Mutations in a minibinder designed against a Bacteroidota PKD domain-containing protein

The binder covered a patch of the target formed by several strands and a loop, where aspartate and glutamate side chains lay among tyrosines, a histidine and a leucine. The target was a PKD domain-containing protein from Bacteroidota, and the sequence used may represent one domain of it. All structures and all statements about binding here came from computation, not from experiment.

Target sequence: MALLVILVSENSCLYRQFPIPDFEIQDDITAPGLITLINKSENYEYIYYDIQFRGDDGGLVEYDNAPDEQEHVFTEHGYYEITITAENEGHLQSCSKYYHFE

Starting binder sequence: DKNELAKKITELFKKDLPNVDPEIRKKLQRKAIRFGAKQMDKDPSISLEKLASIAEEFLSELKSDPELLAEAAPYLEVAKNIFKRAVKEVQ

Backbone model:
Amino acid sequence: MALLVILVSENSCLYRQFPIPDFEIQDDITAPGLITLINKSENYEYIYYDIQFRGDDGGLVEYDNAPDEQEHVFTEHGYYEITITAENEGHLQSCSKYYHFE
Amino acid sequence: DKNELAKKITELFKKDLPNVDPEIRKKLQRKAIRFGAKQMDKDPSISLEKLASIAEEFLSELKSDPELLAEAAPYLEVAKNIFKRAVKEVQ
Repeated sequence: MALLVILVSENSCLYRQFPIPDFEIQDDITAPGLITLINKSENYEYIYYDIQFRGDDGGLVEYDNAPDEQEHVFTEHGYYEITITAENEGHLQSCSKYYHFE
Repeated sequence: DKNELAKKITELFKKDLPNVDPEIRKKLQRKAIRFGAKQMDKDPSISLEKLASIAEEFLSELKSDPELLAEAAPYLEVAKNIFKRAVKEVQ
């Protein structure tokens, strides 16, 4: 009985341990190339962003342990893939959005 | 996979540094998890033949962080060894 309860509790905790990554990208037409990444994640202890330029493998910008509002300035026009990763007790989940800097 | 490595890293930090301030331990864990994720993006299985040099690269990254040097200097070598062991155990 006690062992079964422990195993069931551990399975239930597994679902509660997964973070839910989410973010918004805000830009301002009056400040071209400036964006703000707004963390909307839930059930996490820390987040980080990766911003990958889609035209070249070497164009990666990282924001580790980022605040709820993270500013970024693009220097090259093009397409970017922006990925947030949320971490909770060793569990990682990510989601991505594309951004076009015209 | 990145999740298996992150789970092993977390487990080993709790096991090997149980009496360290949880904030310091978590900072080291986050750095190890992030570094491991970046290494797996380059090579999904992380080469065991190059593990020693990869682990030294991780240690160098830790030493380049002035906040970690101020708060966690005695634990940086342990963090490197935990990372190395975590990689071996998930392979």

The 91-residue binder met the target through its first two helices. Helix 1 lay along the target's Glu89, Gly90, His91 and Leu92, while helix 2 crossed the strands bearing Glu45, Tyr46, Tyr48, Asp50, Glu62 and Glu87. All mutations were made in the binder, and each mutant was compared with the template, meaning the best design up to that point.

Changing arginine 30 to histidine, in helix 2, gave a large predicted gain. The arginine had rested against the target's Tyr46. The histidine kept that contact, reached Tyr48 and Glu87, and formed hydrogen bonds to Asp64 and Glu87. A compact ring with two polar nitrogens probably suited a site combining aromatic walls with carboxylates. Elsewhere, binder Lys26 gained a salt bridge to Glu89 and Lys27 a backbone hydrogen bond to Tyr46, while Arg34 lost its bridge to Asp50. This mutant became the template.

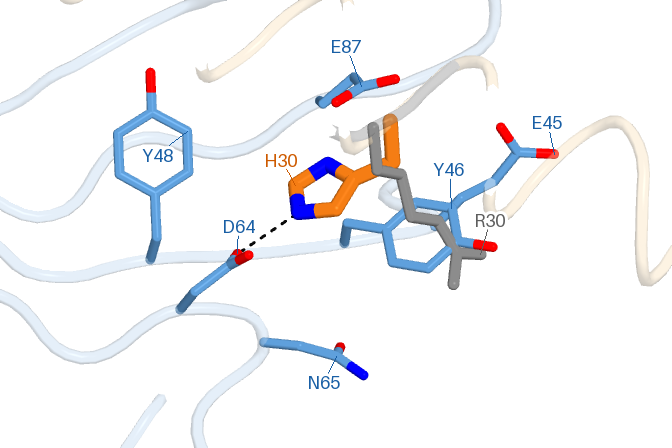
Arginine 30 to histidine near target Tyr46, Tyr48, Asp64 and Glu87, with the old side chain gray, the new one orange and target residues blue. These views use one predicted model apiece and draw its polar contacts as dashes; the description keeps to bonds found in a majority of the models.

With threonine 10 changed to valine in helix 1, the design was more likely to bind, by the model. Both side chains only grazed the target's Glu89 and Gly90, so the local contacts did not explain the gain from replacing a hydroxyl with a methyl group. Binder Lys38 acquired a salt bridge to the target's Asp50, and Ala6 lost contact with Leu92. The valine was carried forward.

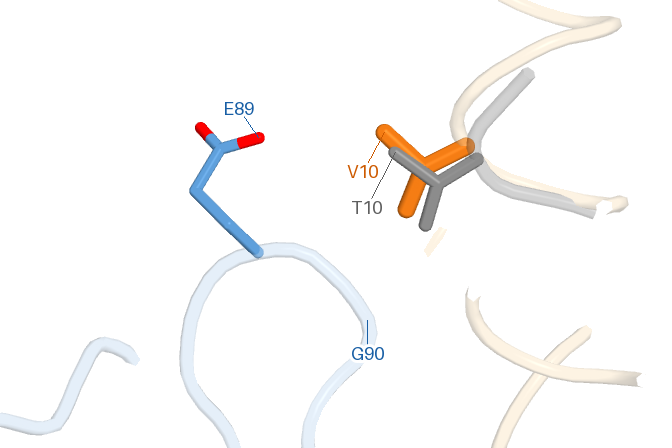
Threonine 10 to valine beside target Glu89 and Gly90.

A mutant combining alanine 6 to glycine with serine 45 to lysine ranked higher. In helix 1, the alanine had sat against the target's Gly90, which the glycine only brushed. Binder position 45, in a loop, made no lasting contact as either residue. The added positive charge might have complemented the acidic target from a distance, but the contacts offered no explanation and neither mutation was tested alone. Both entered the template.

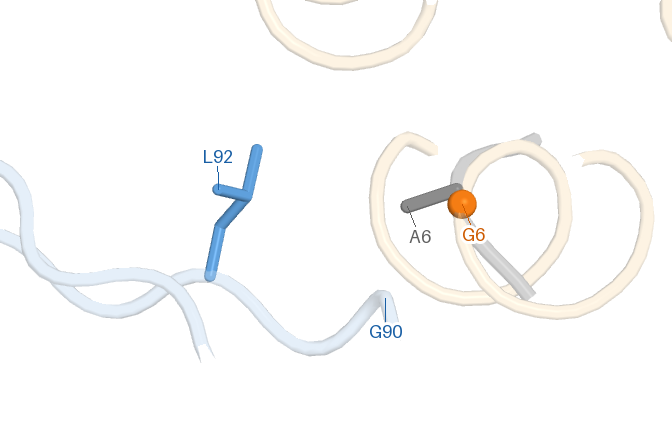
Alanine 6 to glycine beside target Gly90 and Leu92.

Pairing lysine 26 to proline with arginine 34 to lysine, both in helix 2, produced a large predicted loss. Lys26 had made a salt bridge to the target's Glu45 and a backbone hydrogen bond to Tyr46, whereas proline simply lay against Tyr46 and Asn65. Arg34 had leaned on Tyr48 and Asp64 and bridged to Glu62 and Asp64. Its replacement bridged to Asp50 and Glu62 but left Tyr48 and Asp64, and binder His30 lost its packing with Glu87. Either mutation could have been responsible, and neither was kept.

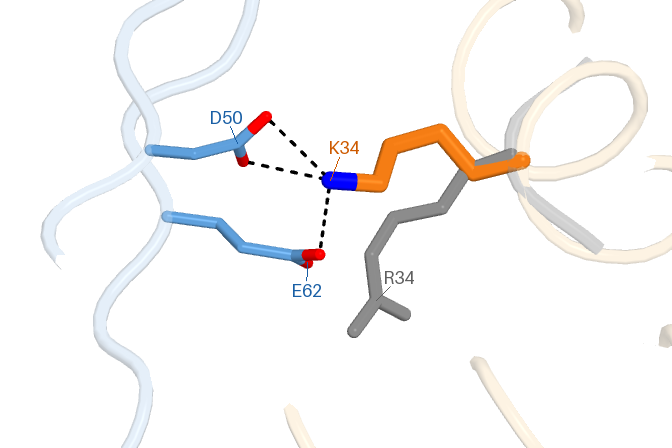
Arginine 34 to lysine near target Asp50 and Glu62, with the old binder laid onto the new pose.

The mutant with isoleucine 33 changed to serine ranked far lower. From helix 2, the isoleucine had fitted against the target's Glu87 and Leu92, while serine scarcely reached Glu87 and left Leu92 altogether. The small polar side chain probably failed to cover the nonpolar surface there, and the template kept isoleucine.

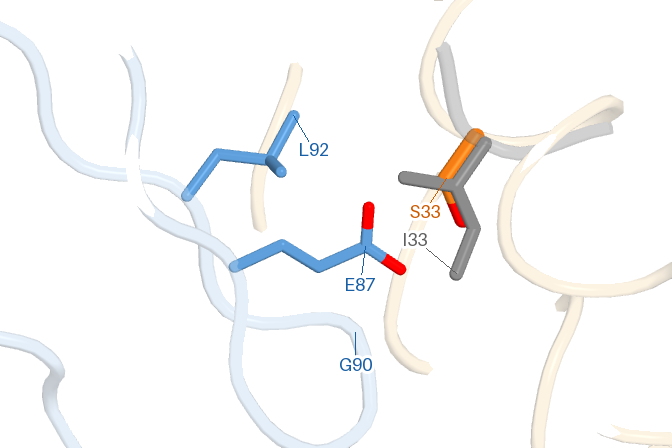
Isoleucine 33 to serine near target Glu87, Gly90 and Leu92.

Changing arginine 34 to asparagine made the design much less likely to bind, by the model. Asparagine still touched the target's Tyr48 and formed a hydrogen bond to Asp64, but the salt bridges to Glu62 and Asp64 were gone, as was the packing of binder His30 against Glu87. Arginine's long chain and broad charged tip apparently served the tyrosine and these acids together, which neither asparagine nor the earlier lysine did. Arg34 stayed.

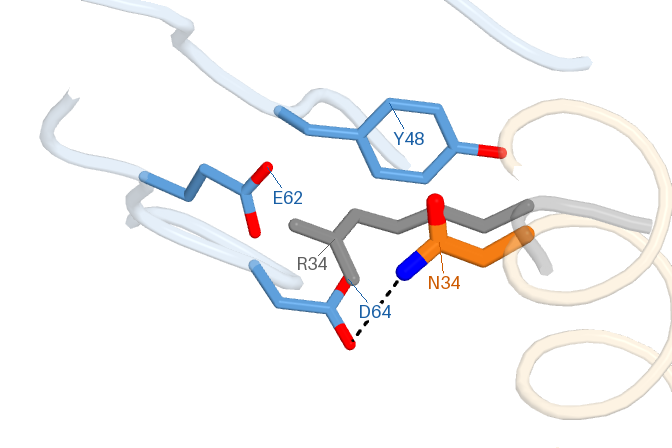
Arginine 34 to asparagine near target Tyr48, Glu62 and Asp64.

A predicted loss followed the change of lysine 31 to histidine in helix 2. The lysine's salt bridge to the target's Asp64 gave way to a glancing contact, and the neighbouring binder His30 no longer packed closely with Asp64 or Glu87. Shorter and mostly uncharged, histidine was probably a poor partner for the carboxylate from this position. The mutation was discarded.

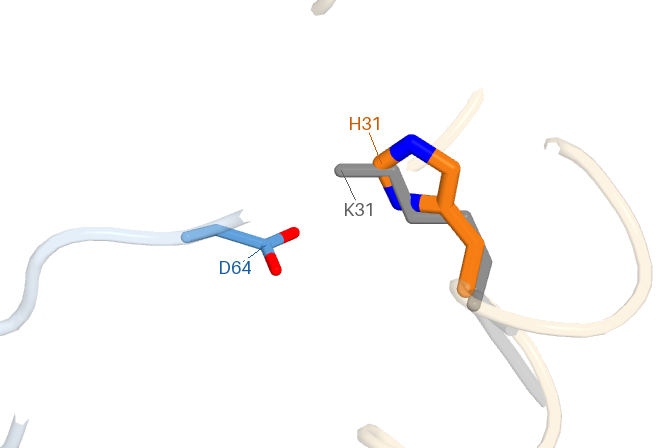
Lysine 31 to histidine beside target Asp64.

Histidine 30 to lysine ranked far below the template. The histidine had nestled among the target's Tyr46, Tyr48, Asp64 and Glu87, hydrogen bonded to the acids, but lysine retained only Tyr46, much like the original arginine. Despite the nearby carboxylates, positive charge on a flexible chain seemed unable to stand in for the ring. The template was unchanged.

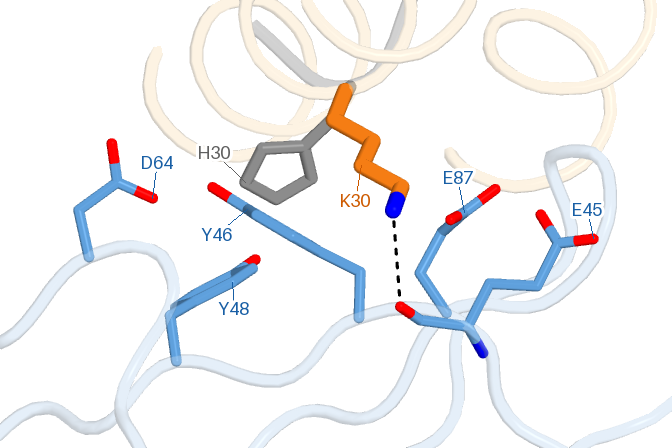
Histidine 30 to lysine near target Tyr46, Tyr48, Asp64 and Glu87.

Changing histidine 30 to tryptophan brought a large predicted loss. The bigger ring lay against the target's Tyr46, Ile47, Tyr48 and Glu87, and binder Lys2 gained a contact with Leu92. However, the hydrogen bonds to Asp64 and Glu87 disappeared, suggesting that aromatic packing could not make up for correctly placed polar atoms. Histidine was retained.

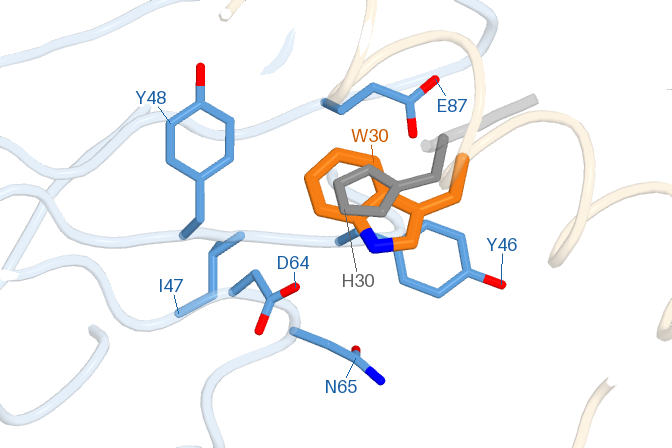
Histidine 30 to tryptophan near target Tyr46, Ile47, Tyr48, Asp64 and Glu87.

With lysine 38 changed to glutamate, the model judged the design far less likely to bind. This helix 2 lysine had formed salt bridges with the target's Asp50 and Glu62. Glutamate put a negative charge beside those same acids, probably turning attraction into repulsion, and binder His30 also lost its packing with Asp64 and Glu87. The lysine remained.

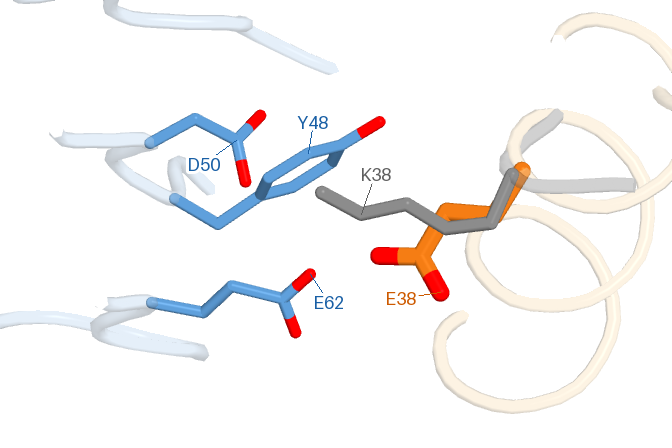
Lysine 38 to glutamate near target Tyr48, Asp50 and Glu62.

Valine 10 to isoleucine ranked lower. In this template the valine rested on the target's Glu89, and isoleucine did the same. The differences lay elsewhere, as binder Lys14 lost its salt bridge to Glu89 and His30 its packing with Asp64 and Glu87. The extra carbon may have nudged the binder out of position, although the local contact did not show this. Valine was kept.

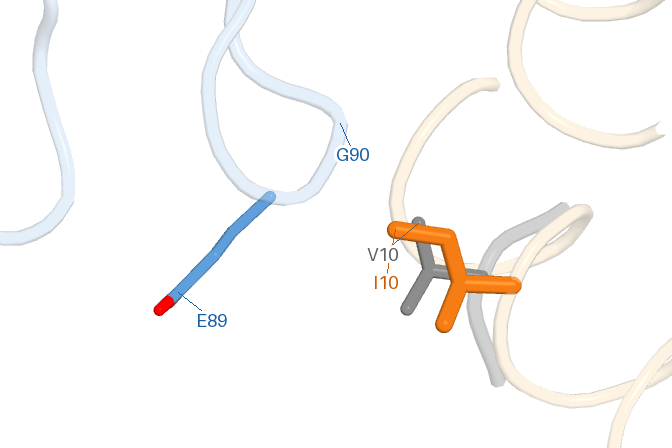
Valine 10 to isoleucine beside target Glu89 and Gly90.

Together, valine 10 to glutamine and lysine 38 to arginine caused a large predicted loss. Glutamine preserved the contact with the target's Glu89 and added a hydrogen bond to it. Arginine kept the salt bridge to Glu62 but not the one to Asp50, and binder His30 again lost packing with Asp64 and Glu87. The new hydrogen bond evidently did not compensate, though the loss could not be assigned to either mutation. Both were dropped.

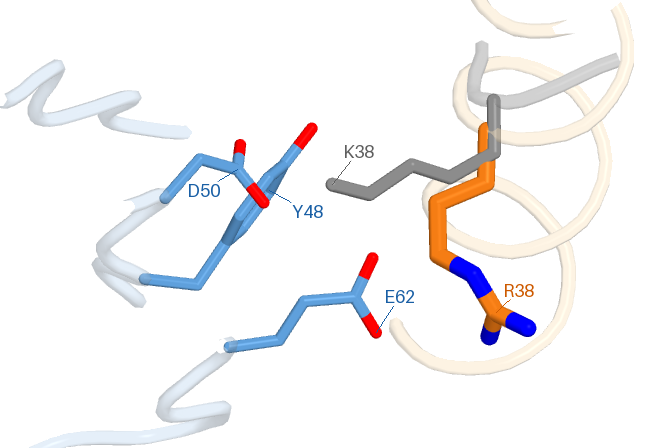
Lysine 38 to arginine near target Tyr48, Asp50 and Glu62.

The change of lysine 31 to methionine left the design much less likely to bind, by the model. Methionine approaches lysine in length but has no charge, and it only skimmed the target's Asp64 where lysine had formed a salt bridge. No other contact changed, which pointed to the charge itself as important. The template kept Lys31.

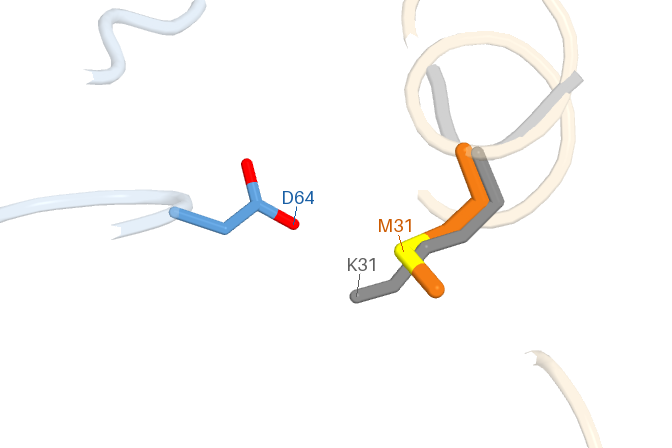
Lysine 31 to methionine beside target Asp64.

A mutant carrying histidine 30 to phenylalanine and lysine 38 to arginine ranked lower. Phenylalanine lay against the target's Tyr46, Tyr48, Asn65 and Glu87 but could not supply histidine's hydrogen bonds. This time Arg38 reached widely, contacting Tyr48, hydrogen bonding to the Tyr49 backbone and bridging to Asp50, Glu62 and Asp64. Meanwhile, binder Lys31 lost its bridge to Asp64 and Arg34 its bridge to Glu62, and binder Glu61 came near the similarly charged Asp64. Arg38 may thus have displaced its neighbours more than it added to them, but the mutations' effects could not be separated. Neither was adopted.

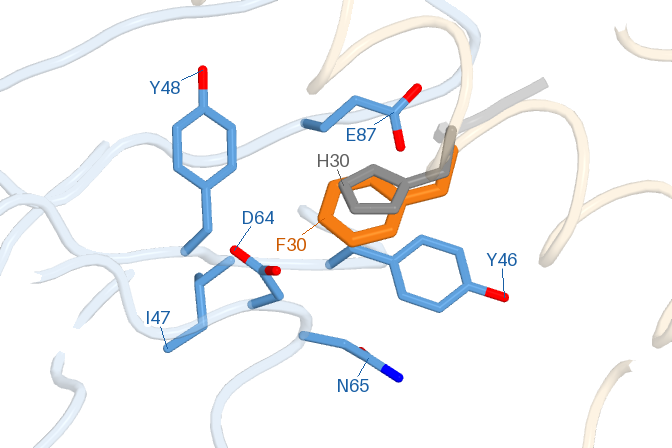
Histidine 30 to phenylalanine near target Tyr46, Tyr48, Asp64, Asn65 and Glu87.

For lysine 26 to phenylalanine, the predicted loss was large. The salt bridge to the target's Glu45 and the backbone hydrogen bond to Tyr46 vanished, and the ring found no stable partner. Binder Lys14 also lost its bridge to Glu89, and His30 its packing with Glu87. As the earlier proline had hinted, this position seemed to need a charged side chain able to reach Glu45. Lysine was retained.

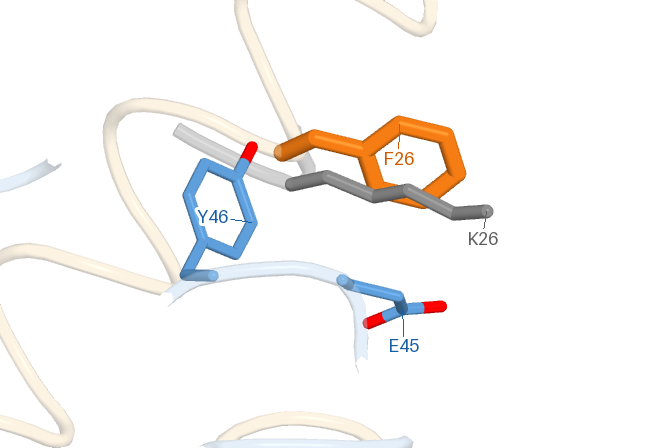
Lysine 26 to phenylalanine near target Glu45 and Tyr46.

Changing alanine 37 to isoleucine, in helix 2, ranked the design far lower. Alanine had been just within reach of the target's Tyr48 and Leu92, and isoleucine pressed against Leu92. Binder Lys26 and Arg34 gained salt bridges to Glu89 and Asp50 respectively, but His30 lost its packing with Asp64 and both its packing and hydrogen bond with Glu87. The added bulk may have shifted the helix and unseated the histidine. Alanine stayed.

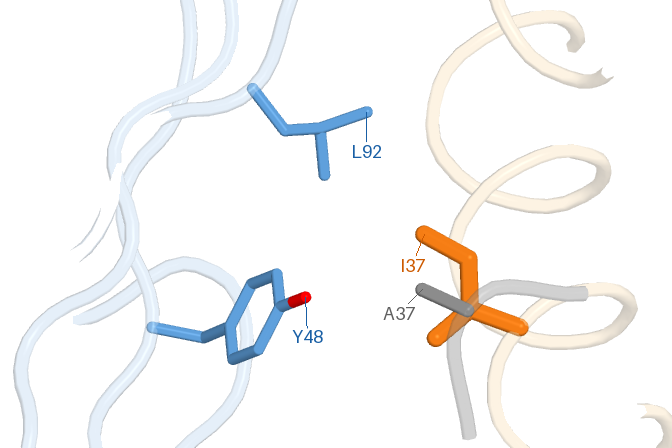
Alanine 37 to isoleucine near target Tyr48 and Leu92.

Lysine 31 to isoleucine was less likely to bind, by the model. Isoleucine made no persistent contact in place of the salt bridge to the target's Asp64. Binder Lys26 settled against Glu45, while His30 lost packing with Asp64 and Glu87. Every replacement of Lys31 had removed the bridge and ranked lower, though the contacts did not explain why methionine fared worst. This mutation was not kept.

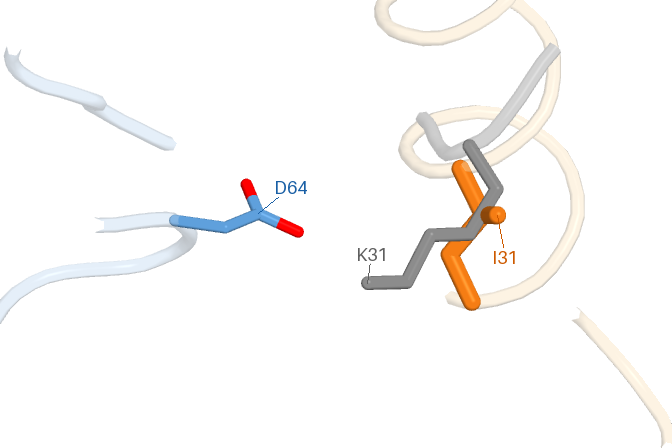
Lysine 31 to isoleucine beside target Asp64.

The best design therefore combined arginine 30 to histidine, threonine 10 to valine, alanine 6 to glycine and serine 45 to lysine. It ranked far above the starting binder, and its interface was predicted with confidence.

Final binder sequence: DKNELGKKIVELFKKDLPNVDPEIRKKLQHKAIRFGAKQMDKDPKISLEKLASIAEEFLSELKSDPELLAEAAPYLEVAKNIFKRAVKEVQ

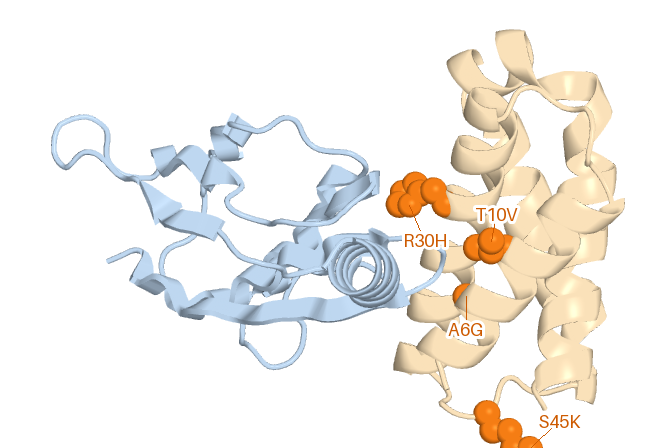
The whole final complex, with the target pale blue, the binder pale orange and side chains differing from the start shown as orange spheres.

Against this target, the predictions favored an interface centred on helix 2, with histidine at binder position 30 fitted against the target's Tyr46 and Tyr48 and hydrogen bonded to Asp64 and Glu87. Around it they favored positive side chains matched to the target's acids: lysine 26 to reach Glu45, lysine 31 for Asp64, arginine 34 for Glu62 and Asp64, and lysine 38 for Asp50 and Glu62. Position 33 was best served by a hydrophobic side chain covering the target's Leu92, and position 37 by a small one. On helix 1, valine was preferred at position 10 beside the target's Glu89, while binder Asn3, Lys7 and Lys14 held the Leu92 backbone, His91 and Glu89 without being tested. The predictions disfavored negative charge at position 38, neutral replacements for the basic residues of helix 2 that were varied around the histidine, and extra bulk at positions 10, 30 and 37. New contacts did not yield a predicted gain when they came at the expense of the fit around His30.